User: What is the target, and where does the binder sit?

Advisor: It is a PAAR domain-containing protein from Burkholderiaceae. The binder, a nanobody, is modelled against a patch of short strands and their neighbouring loops. Structures and outcomes here are all predictions, with no measured affinities behind them.

User: Here is the target: MPKMMALKGNLTTTGGQVLDGDHSNLDNGQPYTYHMALASCGHCGQTGPILGTANTWSVGSTHSVLDGDIVMCACPHGNNRVIARSTTYYSE
And the starting nanobody: EVQLLESGGGLVQPGGSLRLSCAASGRLSSSHTLAWFRQAPGKERELVSEILIGDYIDYADSVKGRFTISRDNSKNTLYLQMNSLKPEDTAVYYCNAKRYTYRSTSDYWGQGTLVTVSS

Numbering is sequential along each chain, with no antibody scheme, and each variant is compared with the incumbent, the best design so far. The first combines E50→K and Y56→E in CDR2 with T101→G in CDR3. E50 hydrogen-bonds to target Q30, Y56 rests against target L19 and T47, and T101 grazes target L11. Stronger binder, weaker binder or no change?

Advisor: A weaker binder is predicted, with no reliable placement on the target. K50 may be repelled by target K8, and E56 puts charge against a leucine, but the effects cannot be separated.

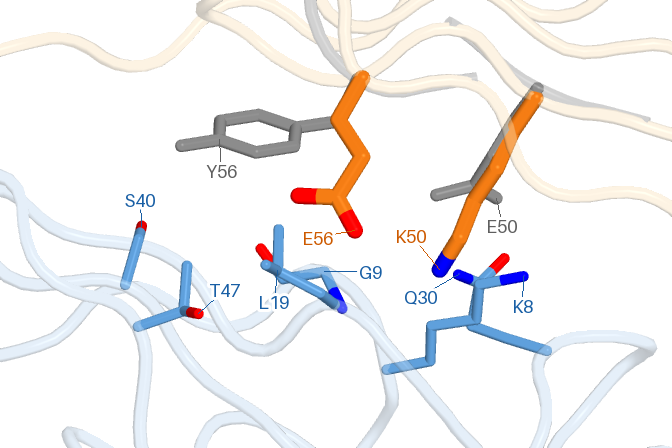
Y56→E and E50→K overlaid on the incumbent's pose near target K8, L19 and Q30, with old side chains gray, new ones orange and target residues blue. These views use one predicted model apiece and draw its polar contacts as dashes; the text counts only contacts that most of the models share.

User: Categorise E50→D, Y100→M and R103→Y. E50 bonds to target Q30, while in CDR3, Y100 lies against target G9 and L11 and R103 brushes target R85.

Advisor: Affinity-enhancing in the model, so this becomes the incumbent. D50 forms a salt bridge with target K8, M100 keeps the tyrosine's partners, and Y103 makes no lasting contact. The new charge pair plausibly helps, though no edit is isolated.

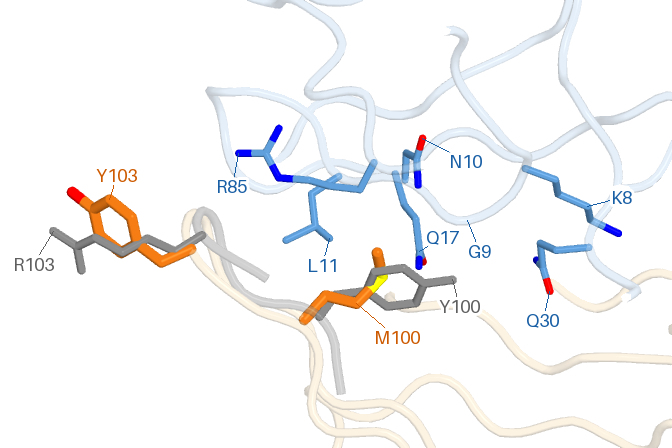
Y100→M and R103→Y with target G9, L11 and R85.

User: Rate D50→T, D58→I and Y102→W. Both aspartates pair with target K8. Y102 contacts target T13 and I83 and hydrogen-bonds with T13 and R85.

Advisor: Very harmful, the prediction says, leaving no dependable pose. Removing both acidic partners of target K8 is a likely cause, though the bulkier tryptophan may contribute.

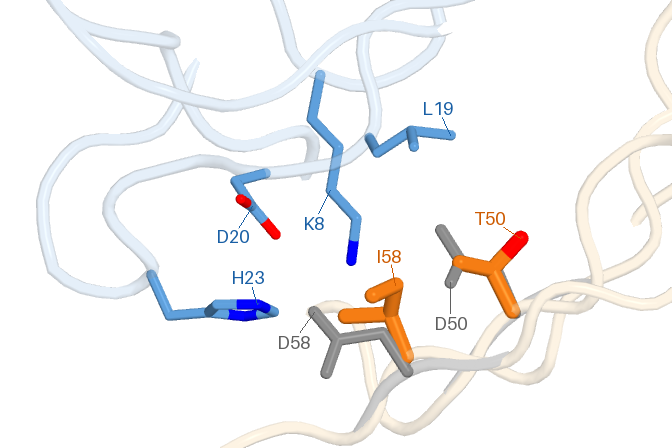
D58→I and D50→T overlaid on the incumbent's pose beside target K8 and D20.

User: Which bin takes Y56→H, D58→N and M100→Y? Y56 covers target L19, S40 and T47, D58 pairs with target K8, and M100 meets target G9 and L11.

Advisor: Predicted weaker binder. H56 retains only L19, N58 trades the salt bridge for a hydrogen bond to L19's backbone, and Y100 keeps the methionine's partners. The binder's framework also loses contact with target G29 and P31, suggesting that the fit loosens beyond the edited positions.

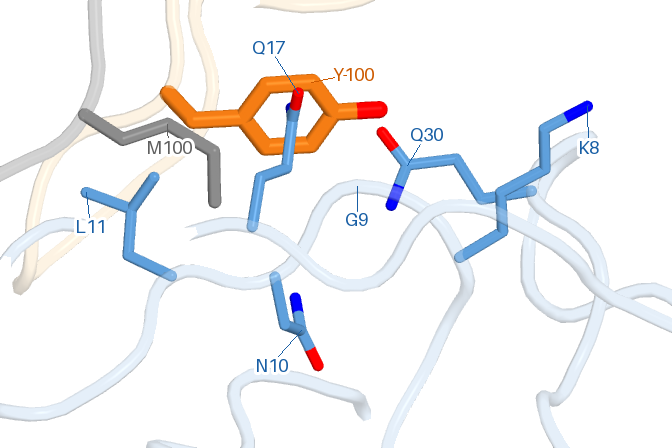
M100→Y among target G9, N10 and L11.

User: How would you class S31→K, D50→E and M100→F? S31, in CDR1, has no regular partner, D50 pairs with target K8, and M100 touches target G9 and L11.

Advisor: Computed as affinity-reducing. K31 stays unengaged, E50 keeps the salt bridge, and F100 adds target N10, but binder L47 loses its backbone hydrogen bond to target G29. The larger side chains may nudge the framework out of position.

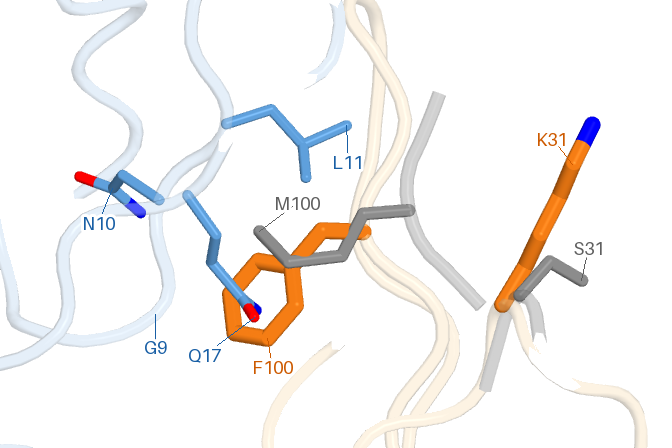
M100→F and S31→K, with target G9, N10 and L11.

User: What is your rating of I53→D, Y59→L and Y102→S? In CDR2, I53 leans on target Q17 and shares a backbone hydrogen bond with it, and Y59 skims target H23. Y102 engages target T13, I83 and R85.

Advisor: Most likely very harmful, and the model finds no convincing arrangement. All three edits shed nonpolar surface, which may matter, but the blame cannot be apportioned.

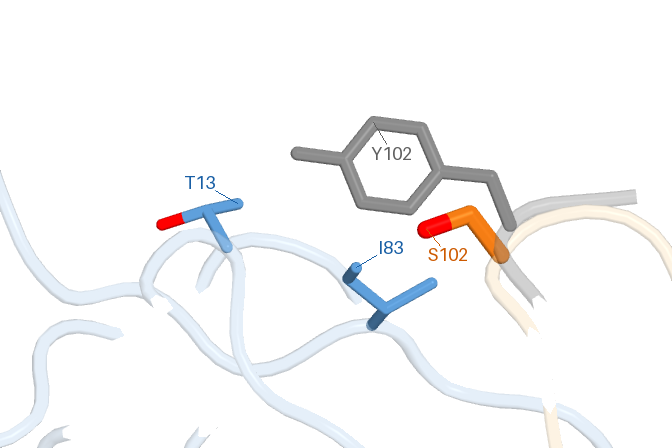
Y102→S beside target T13 and I83.

User: Sort Y59→L alone, given the tyrosine's faint contact with target H23.

Advisor: Weaker binder, by prediction. L59 skims H23 too, so contacts do not explain the loss. The drop is smaller than in the previous variant, implying that the other edits there added damage.

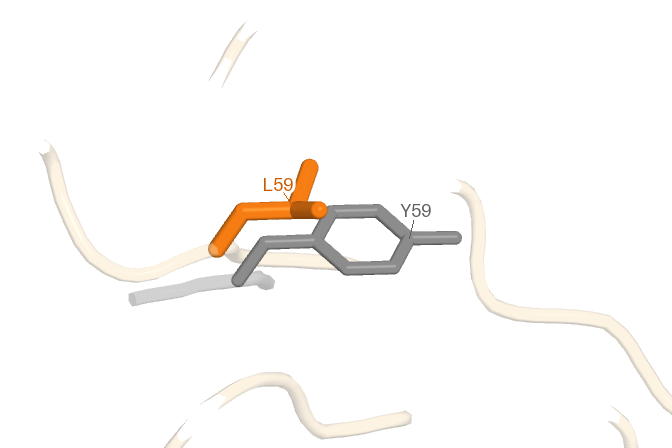
Y59→L, with no target residue near enough to draw.

User: Categorise Y56→N, K98→R and Y102→T. Y56 covers target L19, S40 and T47, K98 in CDR3 grazes target Q30, and Y102 engages target T13, I83 and R85.

Advisor: Strongly affinity-reducing in the prediction, without a trustworthy pose. Small polar side chains replace both rings and probably cover less of the target, though R98 could also play a part.

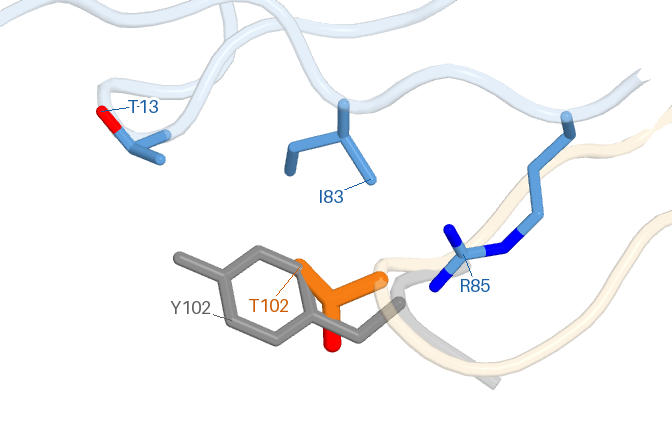
Y102→T near target T13, I83 and R85.

User: Rate I53→Y with Y56→L. The old residues lie against target Q17 and the target's L19 patch, respectively.

Advisor: Predicted to be very harmful, with the binder's position left uncertain. Tyrosine may be too bulky at 53, or leucine a poor substitute for the flat ring at 56.

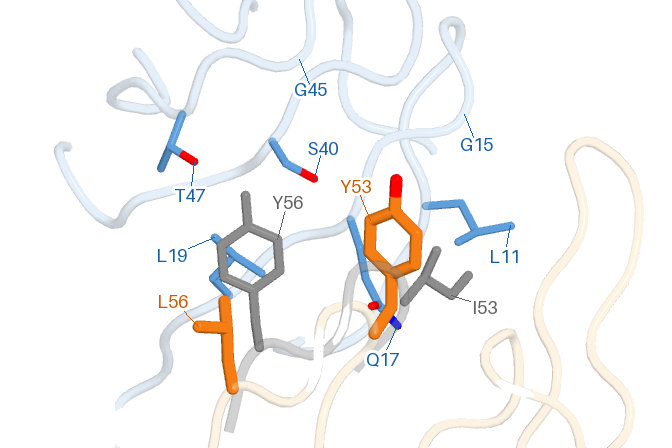
I53→Y and Y56→L with target Q17, L19, S40 and T47.

User: Where does Y56→M fall by itself? The tyrosine spans target L19, S40 and T47.

Advisor: A much weaker binder is expected, and no pose is credible. Methionine is hydrophobic but flexible, so greasiness alone seems insufficient. The tyrosine's broad, rigid shape or its hydroxyl probably matters.

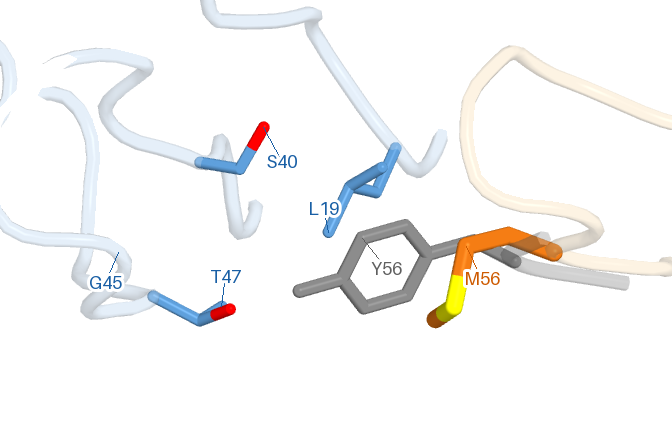
Y56→M beside target L19, S40 and T47.

User: Which category fits D50→E, D58→R and K98→S? The aspartates pair with target K8, and K98 brushes target Q30.

Advisor: Sharply affinity-reducing, as modelled, with no settled placement. An earlier variant held its salt bridge with E50, so suspicion leans toward R58, which brings positive charge beside target K8. That edit is not isolated, however.

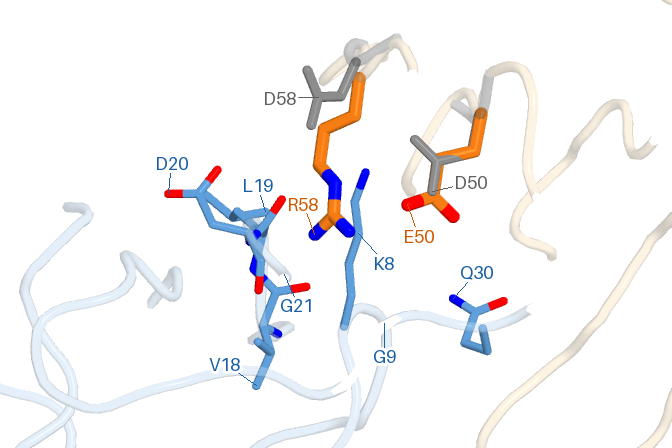
D58→R and D50→E overlaid on the incumbent's pose near target K8 and D20.

User: How does L52→D rate? This CDR2 leucine nestles against target Q17 and L19.

Advisor: Very harmful, most likely, and the model cannot place the binder reliably. Aspartate would remove nonpolar contact and partly bury a charge against L19, which is costly because charged groups prefer water.

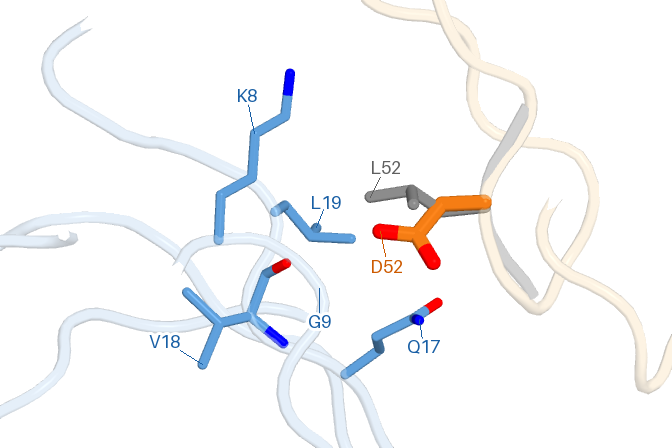
L52→D overlaid on the incumbent's pose beside target Q17 and L19.

User: Pick a bin for D50→Q, D58→G and Y59→H. The first two positions form salt bridges with target K8, and Y59 skims target H23.

Advisor: Much weaker predicted binding, with no dependable pose. Target K8 again loses both acidic partners, a plausible cause, although replacing Y59 also cost something earlier.

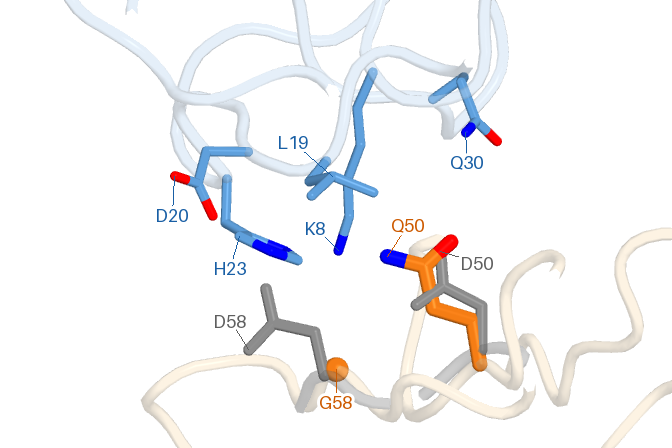
D58→G and D50→Q overlaid on the incumbent's pose near target K8, D20 and H23.

User: Categorise I53→L with K98→A. I53 touches and hydrogen-bonds to target Q17, while K98 only grazes target Q30.

Advisor: Predicted affinity-enhancing, and it becomes the incumbent. Both positions keep their contacts, but the pose shifts. Framework residues F37 and R45 gain target L26, and binder L47 moves its backbone hydrogen bond from target G29 to H23. Binder T33 lets go of target Q17, and Y56 of target T47. The new seating may explain the gain, though neither edit can take sole credit.

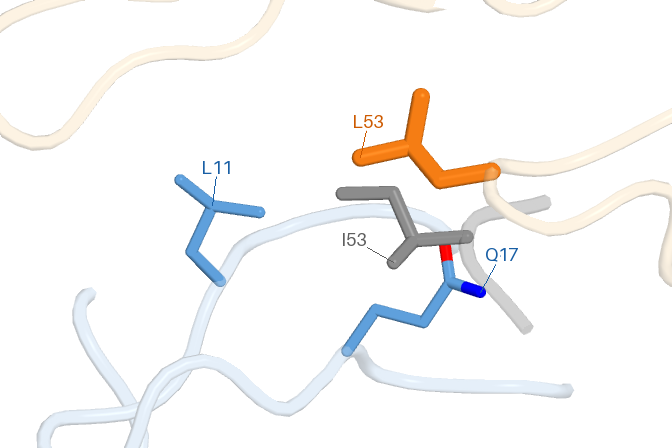
I53→L next to target L11 and Q17.

User: Rate Y102→E. In this pose, the tyrosine contacts target L11 and I83 and has a backbone hydrogen bond with target R85.

Advisor: Beneficial, the model suggests, so E102 is carried forward. It keeps I83 and the bond with R85 but gives up L11, so the contacts do not explain the gain. Attraction to the arginine is conceivable, but no salt bridge appears.

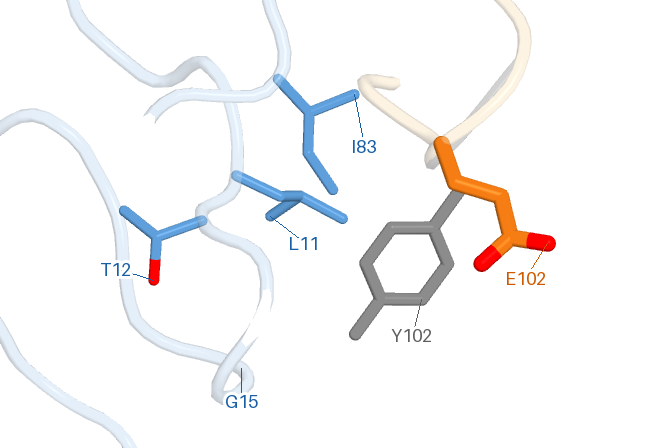
Y102→E near target L11 and I83.

User: Stronger, weaker or unchanged for Y56→T with S104→R? Y56 rests on target L19, and S104 in CDR3 brushes target R85.

Advisor: Far weaker, by prediction, with no reliable placement. Threonine probably covers L19 poorly, and the new arginine may repel target R85. Either could account for it.

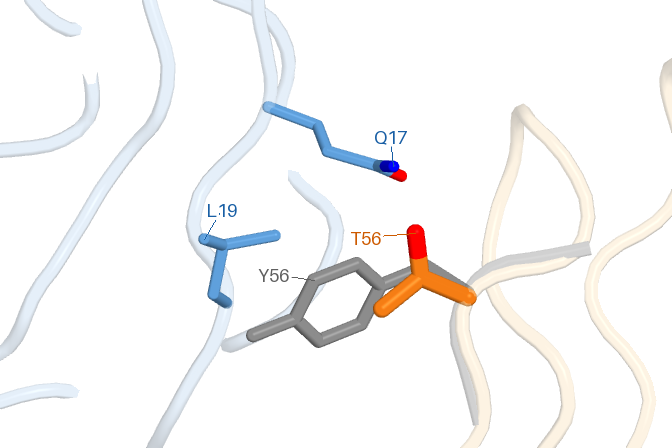
Y56→T overlaid on the incumbent's pose beside target Q17 and L19.

User: How would you categorise D107→N? This CDR3 aspartate hydrogen-bonds to target Q30.

Advisor: Strongly affinity-reducing in the model. N107 keeps that bond, yet binder R45 loses target L26 and binder M100 loses target K8. Since the two side chains are nearly the same size, the negative charge may help position CDR3 and the adjoining framework.

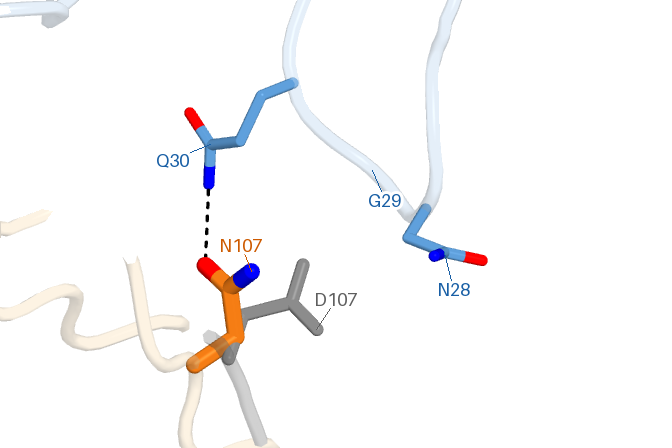
D107→N with target N28, G29 and Q30.

User: Which design comes out best overall?

Advisor: The one carrying E50→D, I53→L, K98→A, Y100→M, Y102→E and R103→Y. It is predicted to bind far better than the start, with a confidently modelled interface.

Its sequence: EVQLLESGGGLVQPGGSLRLSCAASGRLSSSHTLAWFRQAPGKERELVSDILLGDYIDYADSVKGRFTISRDNSKNTLYLQMNSLKPEDTAVYYCNAARMTEYSTSDYWGQGTLVTVSS

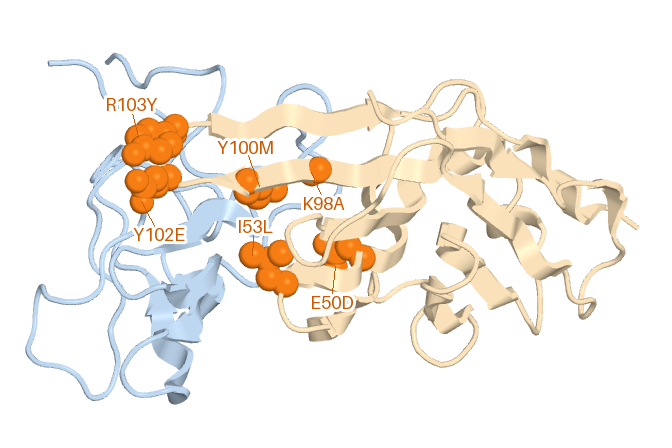
The final complex, with the target pale blue, the binder pale orange and side chains changed from the start as orange spheres.

User: What does this target want from a binder?

Advisor: In CDR2, the predictions favor acids at 50 and 58 to pair with target K8, with aspartate at both in the best design. Beside them, they favor leucine at 52 against target Q17 and L19, tyrosine at 56 on L19, and an aliphatic residue at 53, whose backbone bonds to Q17.

In CDR3, the favored design has flexible M100 against target K8, G9 and Q30, glutamate at 102 beside target I83 and R85, and a charged aspartate at 107 bonding to target Q30. Binder N96 also bonds to Q30, and binder T105 to target N10 and R85. Framework residues F37, R45, L47 and W109 cover the target loop from H23 to P31, although none of these supporting residues is varied here.

The predictions argue against neutralising or reversing the acids around target K8, putting charge at 52, replacing Y56, or removing the charge at 107. They also favor keeping Y59, however little it touches the target. Warnings drawn from combined edits, including those about K8, are less certain than those from single edits.